# A minibinder against a cytotoxin from unclassified Candidatus Aminicenantes

Target, the cytotoxin or possibly one domain of it: MRSKEPLKLTLTERFKKSALELGPEERAKLKKQIGLLAADPRHPSLRVKKIKGTGSIFEARVDRDIRFTFEFGGRYEIILRVVGPHDPTLKKP

Starting minibinder: MTIDEAVEELKRAVRARGYRVDEDDIRTSIVRVKKGGDYLVVSISLPVEREGKKYRISIELPLSAGLLSTSEVKLQIRRVLEDLEAGKYKELQ

Here is the predicted structure of the unmutated complex.
């Protein structure tokens, strides 16, 4: 018995490249946070916020220093955009 | 072939026809499909541009044991390019 459509996670090349620049510990945390986002975008550890001035881009927390950005590609799709240190990531989300 | 190799094949094919590719916004997703059996489908989506006109084209490919059929990849690339050249893709903003 299913209550909703399966979630589609779409990775951009920009996201894949930026994720490769993280260390292994940070990538493991990123993987965990993506899993949380897919299950419950309101999970408190994610600290999801819409980025002001973008219209459709959201940020979420990996840890104290690392953020990732995403947008919704429809009712059941999340498009992962970039991950990295707070200031550069939010400057070009 | 791998998913990365299929992406490279598609990039090369559109470039051979004069399209530019916004590489950072190439998108890949893997979706589990249960209709007609239980199998995985890879979606590869490219933003391409020629003569100031932008399109987002895509191909879908069955994934088996982590690999894509080379003949299926070549077939779907040929199909999407024929459709693109025939004007079947809607122009983006």
């Amino acid at each position: 018995m299913r209550s909703k459509e399966p979630l589609k996670l779409t990775l951009t090349e920009r996201f894949k490249k930026s994720a490769l620049e993280l260390g292994p510990e940070e990538r493991a945390k990123l993987k965990k946070q993506i899993g949380l986002l897919a299950a419950d975008p309101r999970h408190p550890s994610l600290r999801v916020k819409k980025i002001k001035g973008t219209g459709s881009i959201f940020e979420a927390r990996v840890d104290r220093d690392i953020r990732f950005t995403f947008e919704f590609g429809g009712r059941y799709e999340i498009i992962l955009r970039v991950v990295g240190p707070h200031d550069p990531t939010l400057k070009k989300p | 072939m791998t998913i990365d190799e299929a992406v490279e094949e598609l990039k090369r094919a559109v470039r051979a026809r004069g399209y530019r590719v916004d590489e950072d916004d190439i998108r890949t997703s893997i979706v589990r499909v249960k209709k007609g059996g239980d199998y995985l489908v890879v979606s590869i989506s490219l933003p391409v541009e020629r003569e100031g006109k932008k399109y987002r084209i895509s191909i879908e490919l069955p994934l088996s044991a982590g690999l894509l059929s080379t003949s299926e990849v070549k077939l779907q690339i040929r199909r999407v390019l024929e459709d693109l050249e025939a004007g079947k893709y809607k122009e983006l903003q």

The site comprised target strand residues K8 through T12 and I79, together with the helical residues E13, R14, K16 and K17. The binder met it with a loop carrying D24 and I26, followed by its first strand, carrying R27, T28, S29 and V31.

Every structure and binding outcome here was computed, and none was measured. Each candidate was made from the best design so far, called the baseline, and compared with it.

## The loop, the first strand and the scaffold behind them

The first candidate, D24H/I26Y, was predicted to bind far worse than the starting design and was discarded. Binder D24 had made backbone hydrogen bonds with target E13 and R14, packed against R14 and formed a salt bridge with K17. Binder I26 had both a backbone hydrogen bond and a packing contact with E13. The candidate could not be placed reliably on the target. Lost charge or added ring bulk may have disturbed the loop, but the substitutions could not be judged separately.

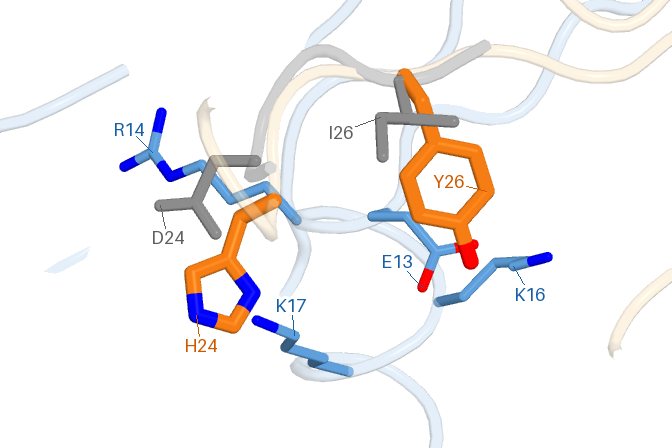
D24H/I26Y overlaid on the earlier pose near target E13, R14, K16 and K17, with old side chains gray, new ones orange and target residues blue. In every panel, a dashed line is a polar contact in that particular model; the discussion ignores those that don't recur across predictions.

S58P was predicted to be helpful and became the baseline. This position, in the binder's third strand, made no lasting contact with the target as either serine or proline. Proline restricts the backbone and might have favored a useful local shape, but the contacts did not explain the gain.

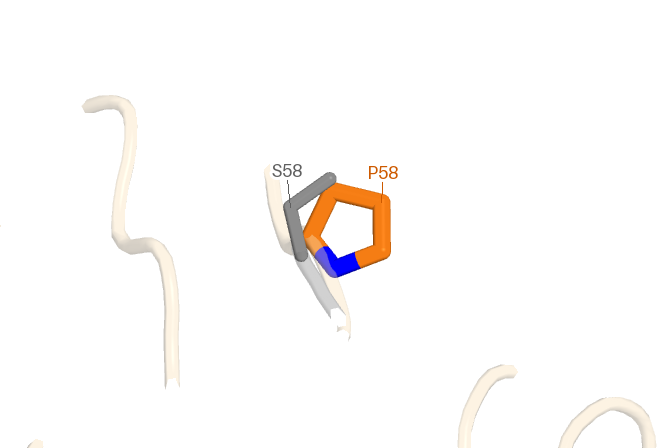
Binder S58P, with no target residue close enough to be drawn.

S29W was expected to reduce affinity sharply and was dropped. In the binder's first strand, the small S29 had rested against target K8 and T10. With tryptophan there, no dependable pose emerged, suggesting that a large indole ring did not fit where the two chains ran close together.

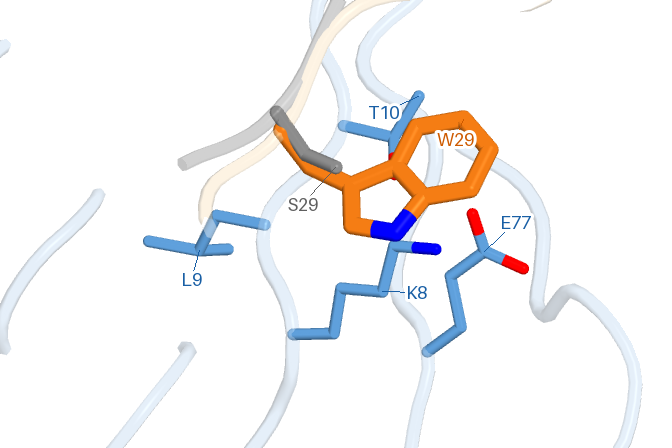
S29W overlaid on the earlier pose beside target K8, L9, T10 and E77.

I3L/T28H scored above the baseline, and both substitutions were carried forward. Position 3, in the binder's first helix, had no consistent target contact before or after. In the first strand, H28 kept the backbone hydrogen bond that threonine had made with target L11 and added packing against L11 and K16. The imidazole ring reaches farther than threonine and offers a flat face to nonpolar atoms, including lysine's carbon chain. That was a plausible source of the gain, although T28H was not tested alone.

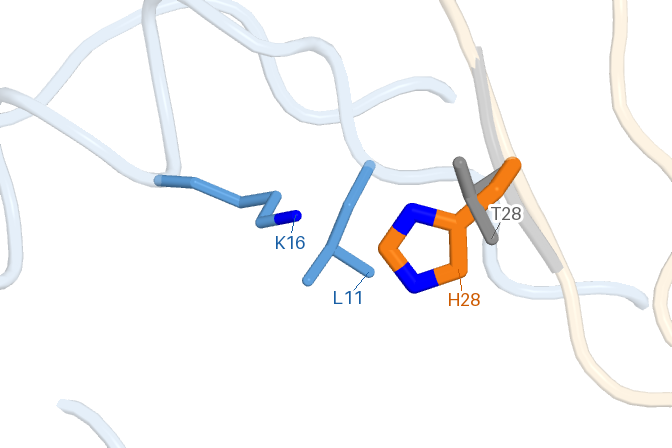
Binder T28H with target L11 and K16.

E23D/I26E was predicted to destabilize the complex severely and was not kept. In the binder loop, E23 had only grazed target E13, whereas I26 had packed against it and bonded to its backbone. The candidate had no reliable placement. Glutamate at 26 would have put negative charge near E13, but it also removed a branched nonpolar side chain, and E23D could have contributed too.

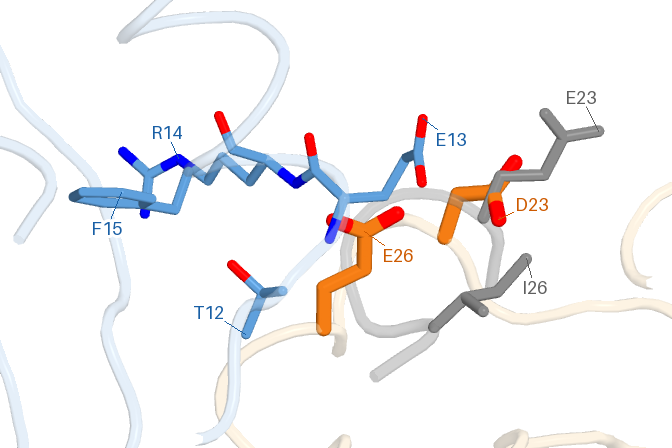
E23D/I26E overlaid on the earlier pose near target T12, E13, R14 and F15.

## Binder positions outside the contact surface

R79K was predicted to be harmless, scoring about level with the baseline, which stayed in place. Neither residue at this position in the binder's second helix held a contact with the target. Exchanging one long, positive side chain for another apparently mattered little there.

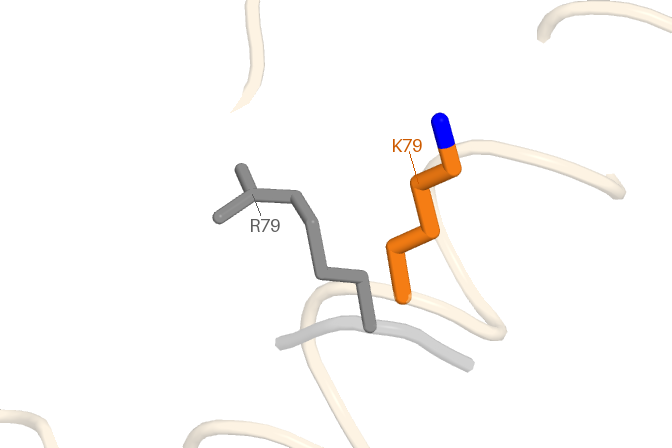
Binder R79K, with no target residue within drawing range.

The next candidate, L67S/K74E, was expected to enhance affinity and became the baseline. It made a binder loop residue polar and reversed a charge in the second helix, but neither position engaged the target before or after. The lower net charge might have suited a site rich in lysine and arginine. The contacts offered no explanation, however, and neither substitution could be credited alone.

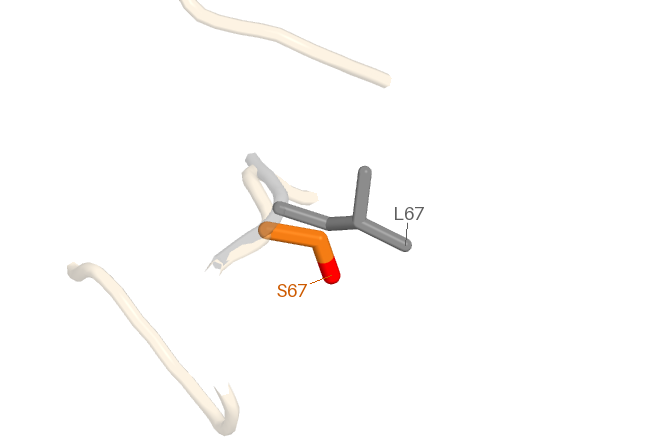
Binder L67S, with no target residue near enough to be shown.

## Where the loop meets the target helix

I26K scored far below the baseline and was rejected. The backbone bond and packing between binder I26 and target E13 gave way to an uncertain pose. A positive lysine might have seemed a natural partner for E13, yet it fared badly, as had the candidate carrying glutamate. This single substitution suggested that isoleucine's compact, nonpolar shape mattered more than charge pairing.

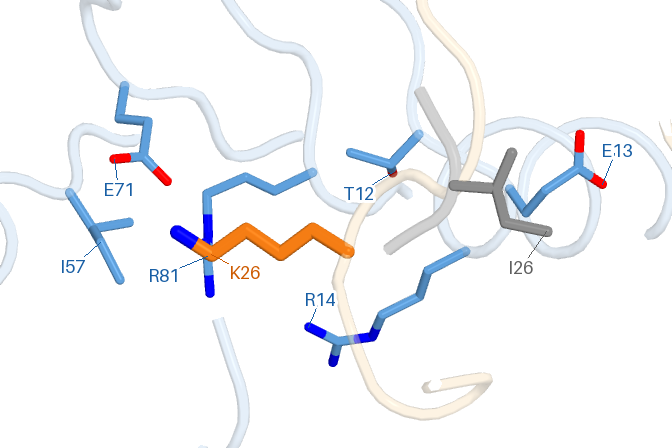
I26K overlaid on the earlier pose among target T12, E13, R14, I57, E71 and R81.

With E23D/R27W, the binder was predicted to bind much worse, so the baseline stood. E23 had merely brushed target E13, but R27, in the first strand, lay against T10, T12 and I79. No trustworthy pose remained. Arginine's flexible chain can drape across several residues in a way that a rigid indole may not, although the accompanying E23D left the cause open.

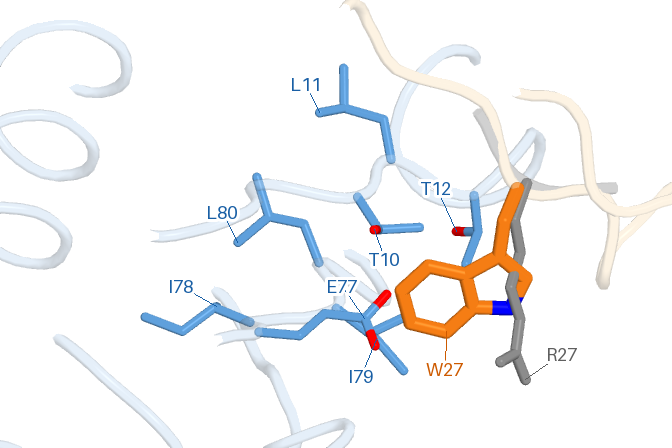
R27W overlaid on the earlier pose near target T10, L11, T12 and I79.

E23D/D25E was predicted to be very harmful and was set aside. Both binder loop residues stayed acidic, one shorter and the other longer. D23 retained the faint contact with target E13, while E25 lost the faint contact that aspartate had made with T12. So small a change in contacts did not account for so large a drop. Side-chain length may have helped set the loop's shape.

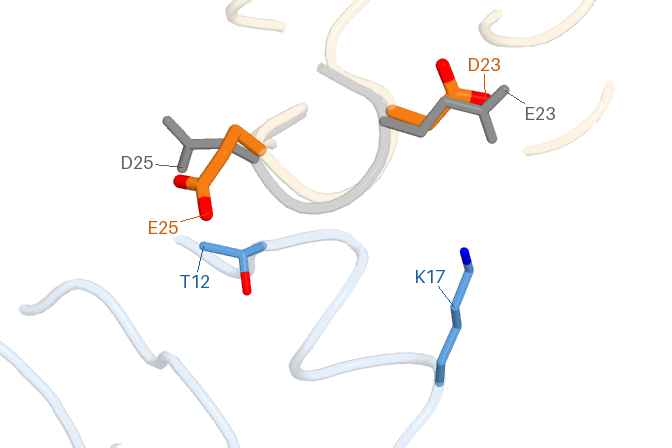
Binder E23D/D25E with target T12 and K17.

D24E was expected to leave affinity essentially unchanged and was not adopted. The longer glutamate preserved the binder's backbone hydrogen bonds with target E13 and R14, as well as the packing on R14, but lost the salt bridge to K17. That bridge therefore seemed dispensable, at least while the residue stayed acidic and its backbone bonds held.

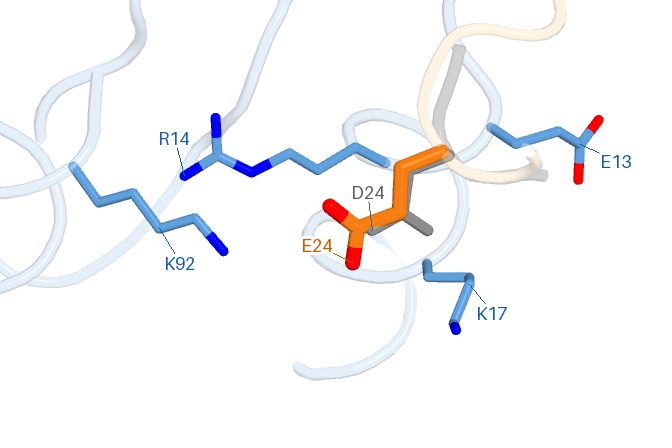
Binder D24E with target E13, R14, K17 and K92.

## Contacts around target L11, E13 and K16

H28N/L63S was predicted to destabilize the complex greatly and went no further. Binder H28 had bonded to the backbone of target L11 and packed against L11 and K16, while the loop residue L63 had no regular target contact. The candidate's position on the target was uncertain. Asparagine lacks histidine's ring and favors strands less than threonine does, but losing a leucine could also have unsettled the binder's own fold.

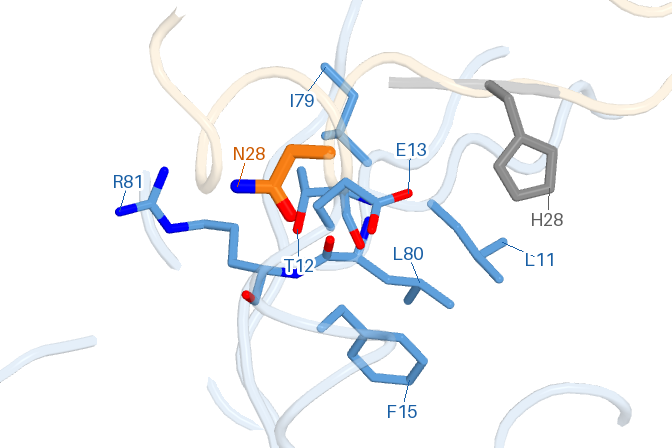
H28N overlaid on the earlier pose near target L11, T12, E13, F15 and I79.

L3I/E23Q scored below the baseline, which was retained. By this stage binder L3 lightly touched target K16, and the return to isoleucine removed that contact. Q23 grazed target E13 just as glutamate had. Either the lost touch or the lost negative charge could have been responsible, and such marginal contacts did not settle the matter.

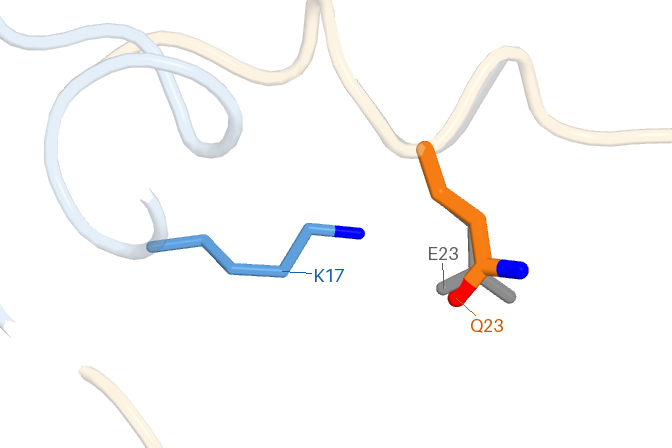
Binder E23Q with target K17.

L3A/I26R was expected to reduce affinity steeply and was discarded. It shortened the binder helix residue that brushed target K16 and replaced the loop isoleucine that sat against E13, leaving no credible pose. The result echoed I26K, with another long, positive side chain at 26, though alanine at 3 may have added to the loss.

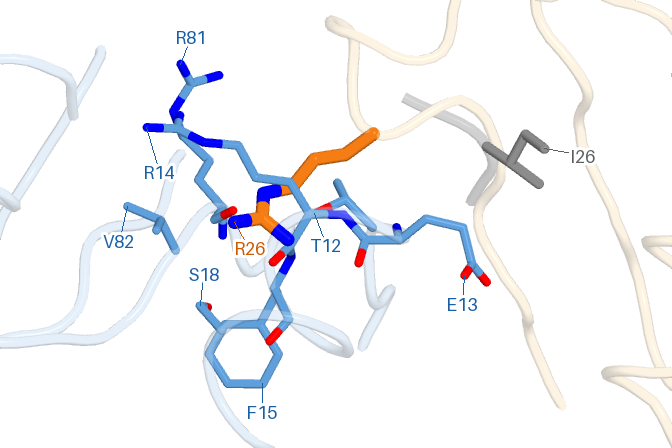
I26R overlaid on the earlier pose near target T12, E13, R14, F15 and R81.

I26W on its own was predicted to bind far worse, and the baseline again stood. Where binder I26 had packed on target E13 and bonded to its backbone, tryptophan gave no settled arrangement. Hydrophobicity alone was apparently insufficient. Tyrosine, glutamate, lysine, arginine and tryptophan all reach farther than isoleucine and lack its branch next to the backbone, so a requirement for that compact shape would fit them all.

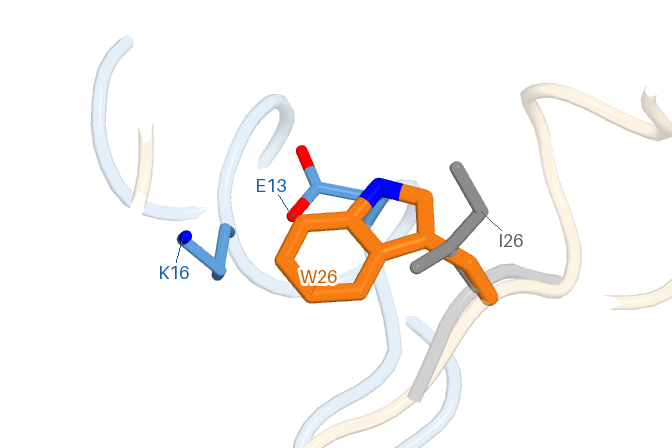
I26W overlaid on the earlier pose beside target E13 and K16.

## The strand along target K8 and T10

S29A was predicted to be harmful and was not carried forward. Alanine still packed against target K8 and T10, but elsewhere binder I26 lost its packing on E13 and H28 lost its packing on K16. Binder D4 also ceased to lie near the like-charged E13, a relief that evidently did not compensate. Removing serine's hydroxyl may have shifted how the strand sat, with effects well beyond the substituted residue.

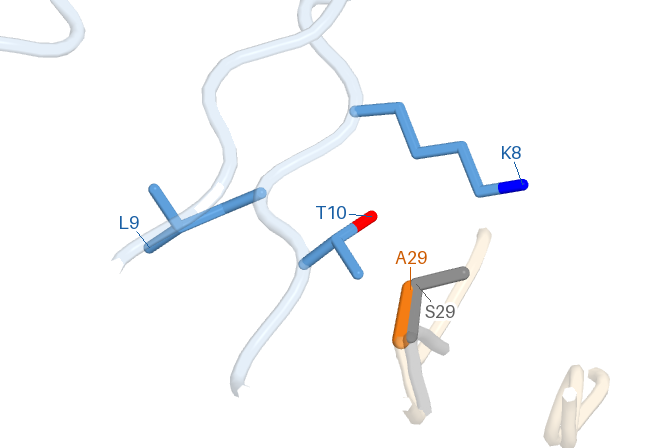
Binder S29A with target K8, L9 and T10.

E23N/S29F scored far below the baseline and was dropped. E23 had made only its glancing contact with target E13, and S29 had fitted against K8 and T10. The candidate could not be positioned with confidence. E23N was not tested separately, but the result agreed with S29W in suggesting too little room for an aromatic ring at 29.

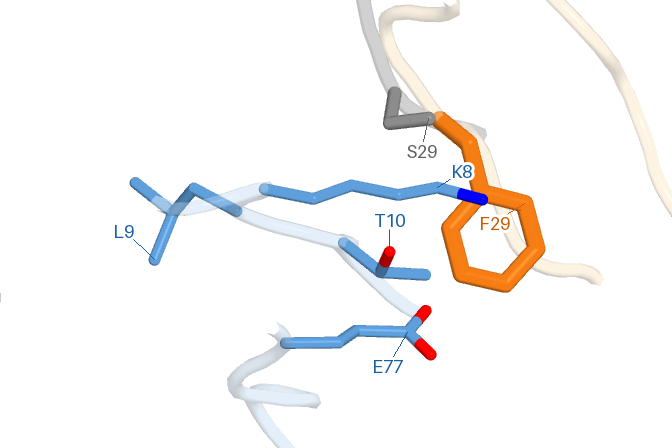
S29F overlaid on the earlier pose beside target K8, L9, T10 and E77.

For V31F/S43K, the prediction was a strongly destabilized complex, so neither substitution was kept. Binder V31 had touched target K8 in the starting design but no longer did so steadily, and phenylalanine added no contact. In the binder's second strand, S43 had just reached K8, and lysine now placed a positive charge close to it. Repulsion was a reasonable explanation, although the bulk of F31 could also have mattered.

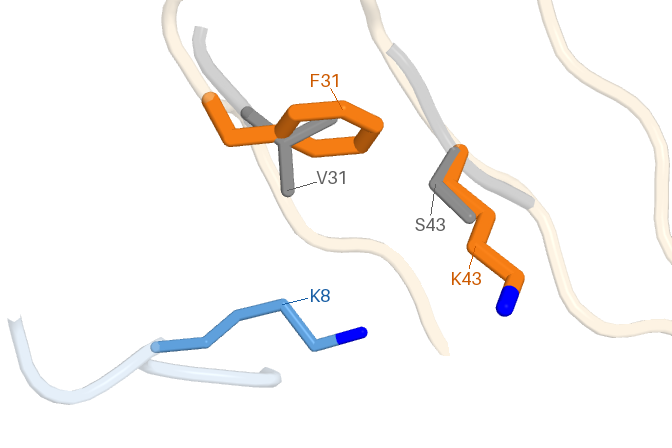
Binder V31F/S43K with target K8.

R27P was expected to reduce affinity drastically and was rejected. Binder R27 had spanned target T10, T12 and I79, and with proline no convincing pose was found. Like tryptophan, proline lacks arginine's long, flexible chain. It also has no backbone amide hydrogen and may have distorted the strand right beside the bond between binder H28 and target L11.

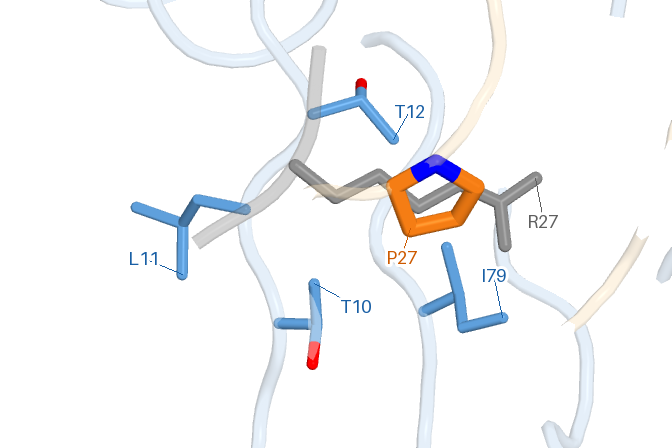
R27P overlaid on the earlier pose near target T10, L11, T12 and I79.

## The complex as a whole

The best design was the baseline established by L67S/K74E, carrying I3L/T28H/S58P/L67S/K74E in all. It was predicted to bind far better than the starting design, with a confidently modelled interface.

Final minibinder: MTLDEAVEELKRAVRARGYRVDEDDIRHSIVRVKKGGDYLVVSISLPVEREGKKYRIPIELPLSAGSLSTSEVELQIRRVLEDLEAGKYKELQ

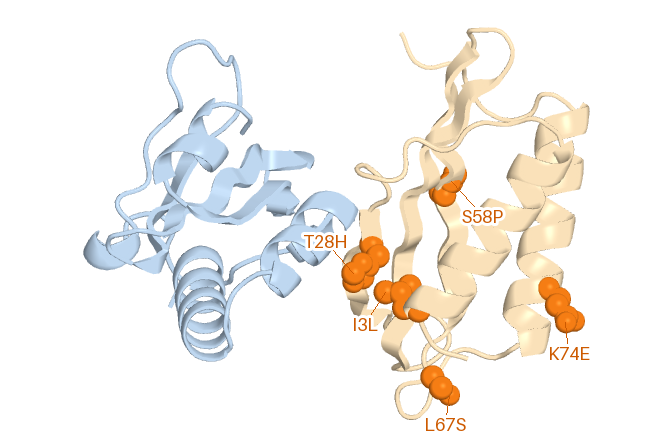
The whole final complex, with the target pale blue, the binder pale orange and side chains that differ from the start shown as orange spheres.

The predictions favored a binder whose loop and first strand, from positions 24 to 29, held backbone hydrogen bonds to target L11, E13 and R14. Position 24 accepted either acidic residue, with or without a salt bridge to K17. Position 26 favored compact, branched isoleucine against E13, and position 27 favored flexible arginine across T10, T12 and I79. Histidine at 28 covered L11 and K16, while position 29 favored serine, small and polar, against K8 and T10. In the final model, binder D4 also formed a salt bridge with K16, though it lay near the like-charged E13.

The predictions argued against charged or aromatic residues at 26, proline at 27, and large rings or even alanine at 29. Less certainly, because the substitutions came in pairs, they disfavored tryptophan at 27, asparagine at 28, changes to E23 and D25, and positive charge beside target K8. They also favored keeping P58 and the S67/E74 pair, whose modelled benefits arose without steady contact with the target.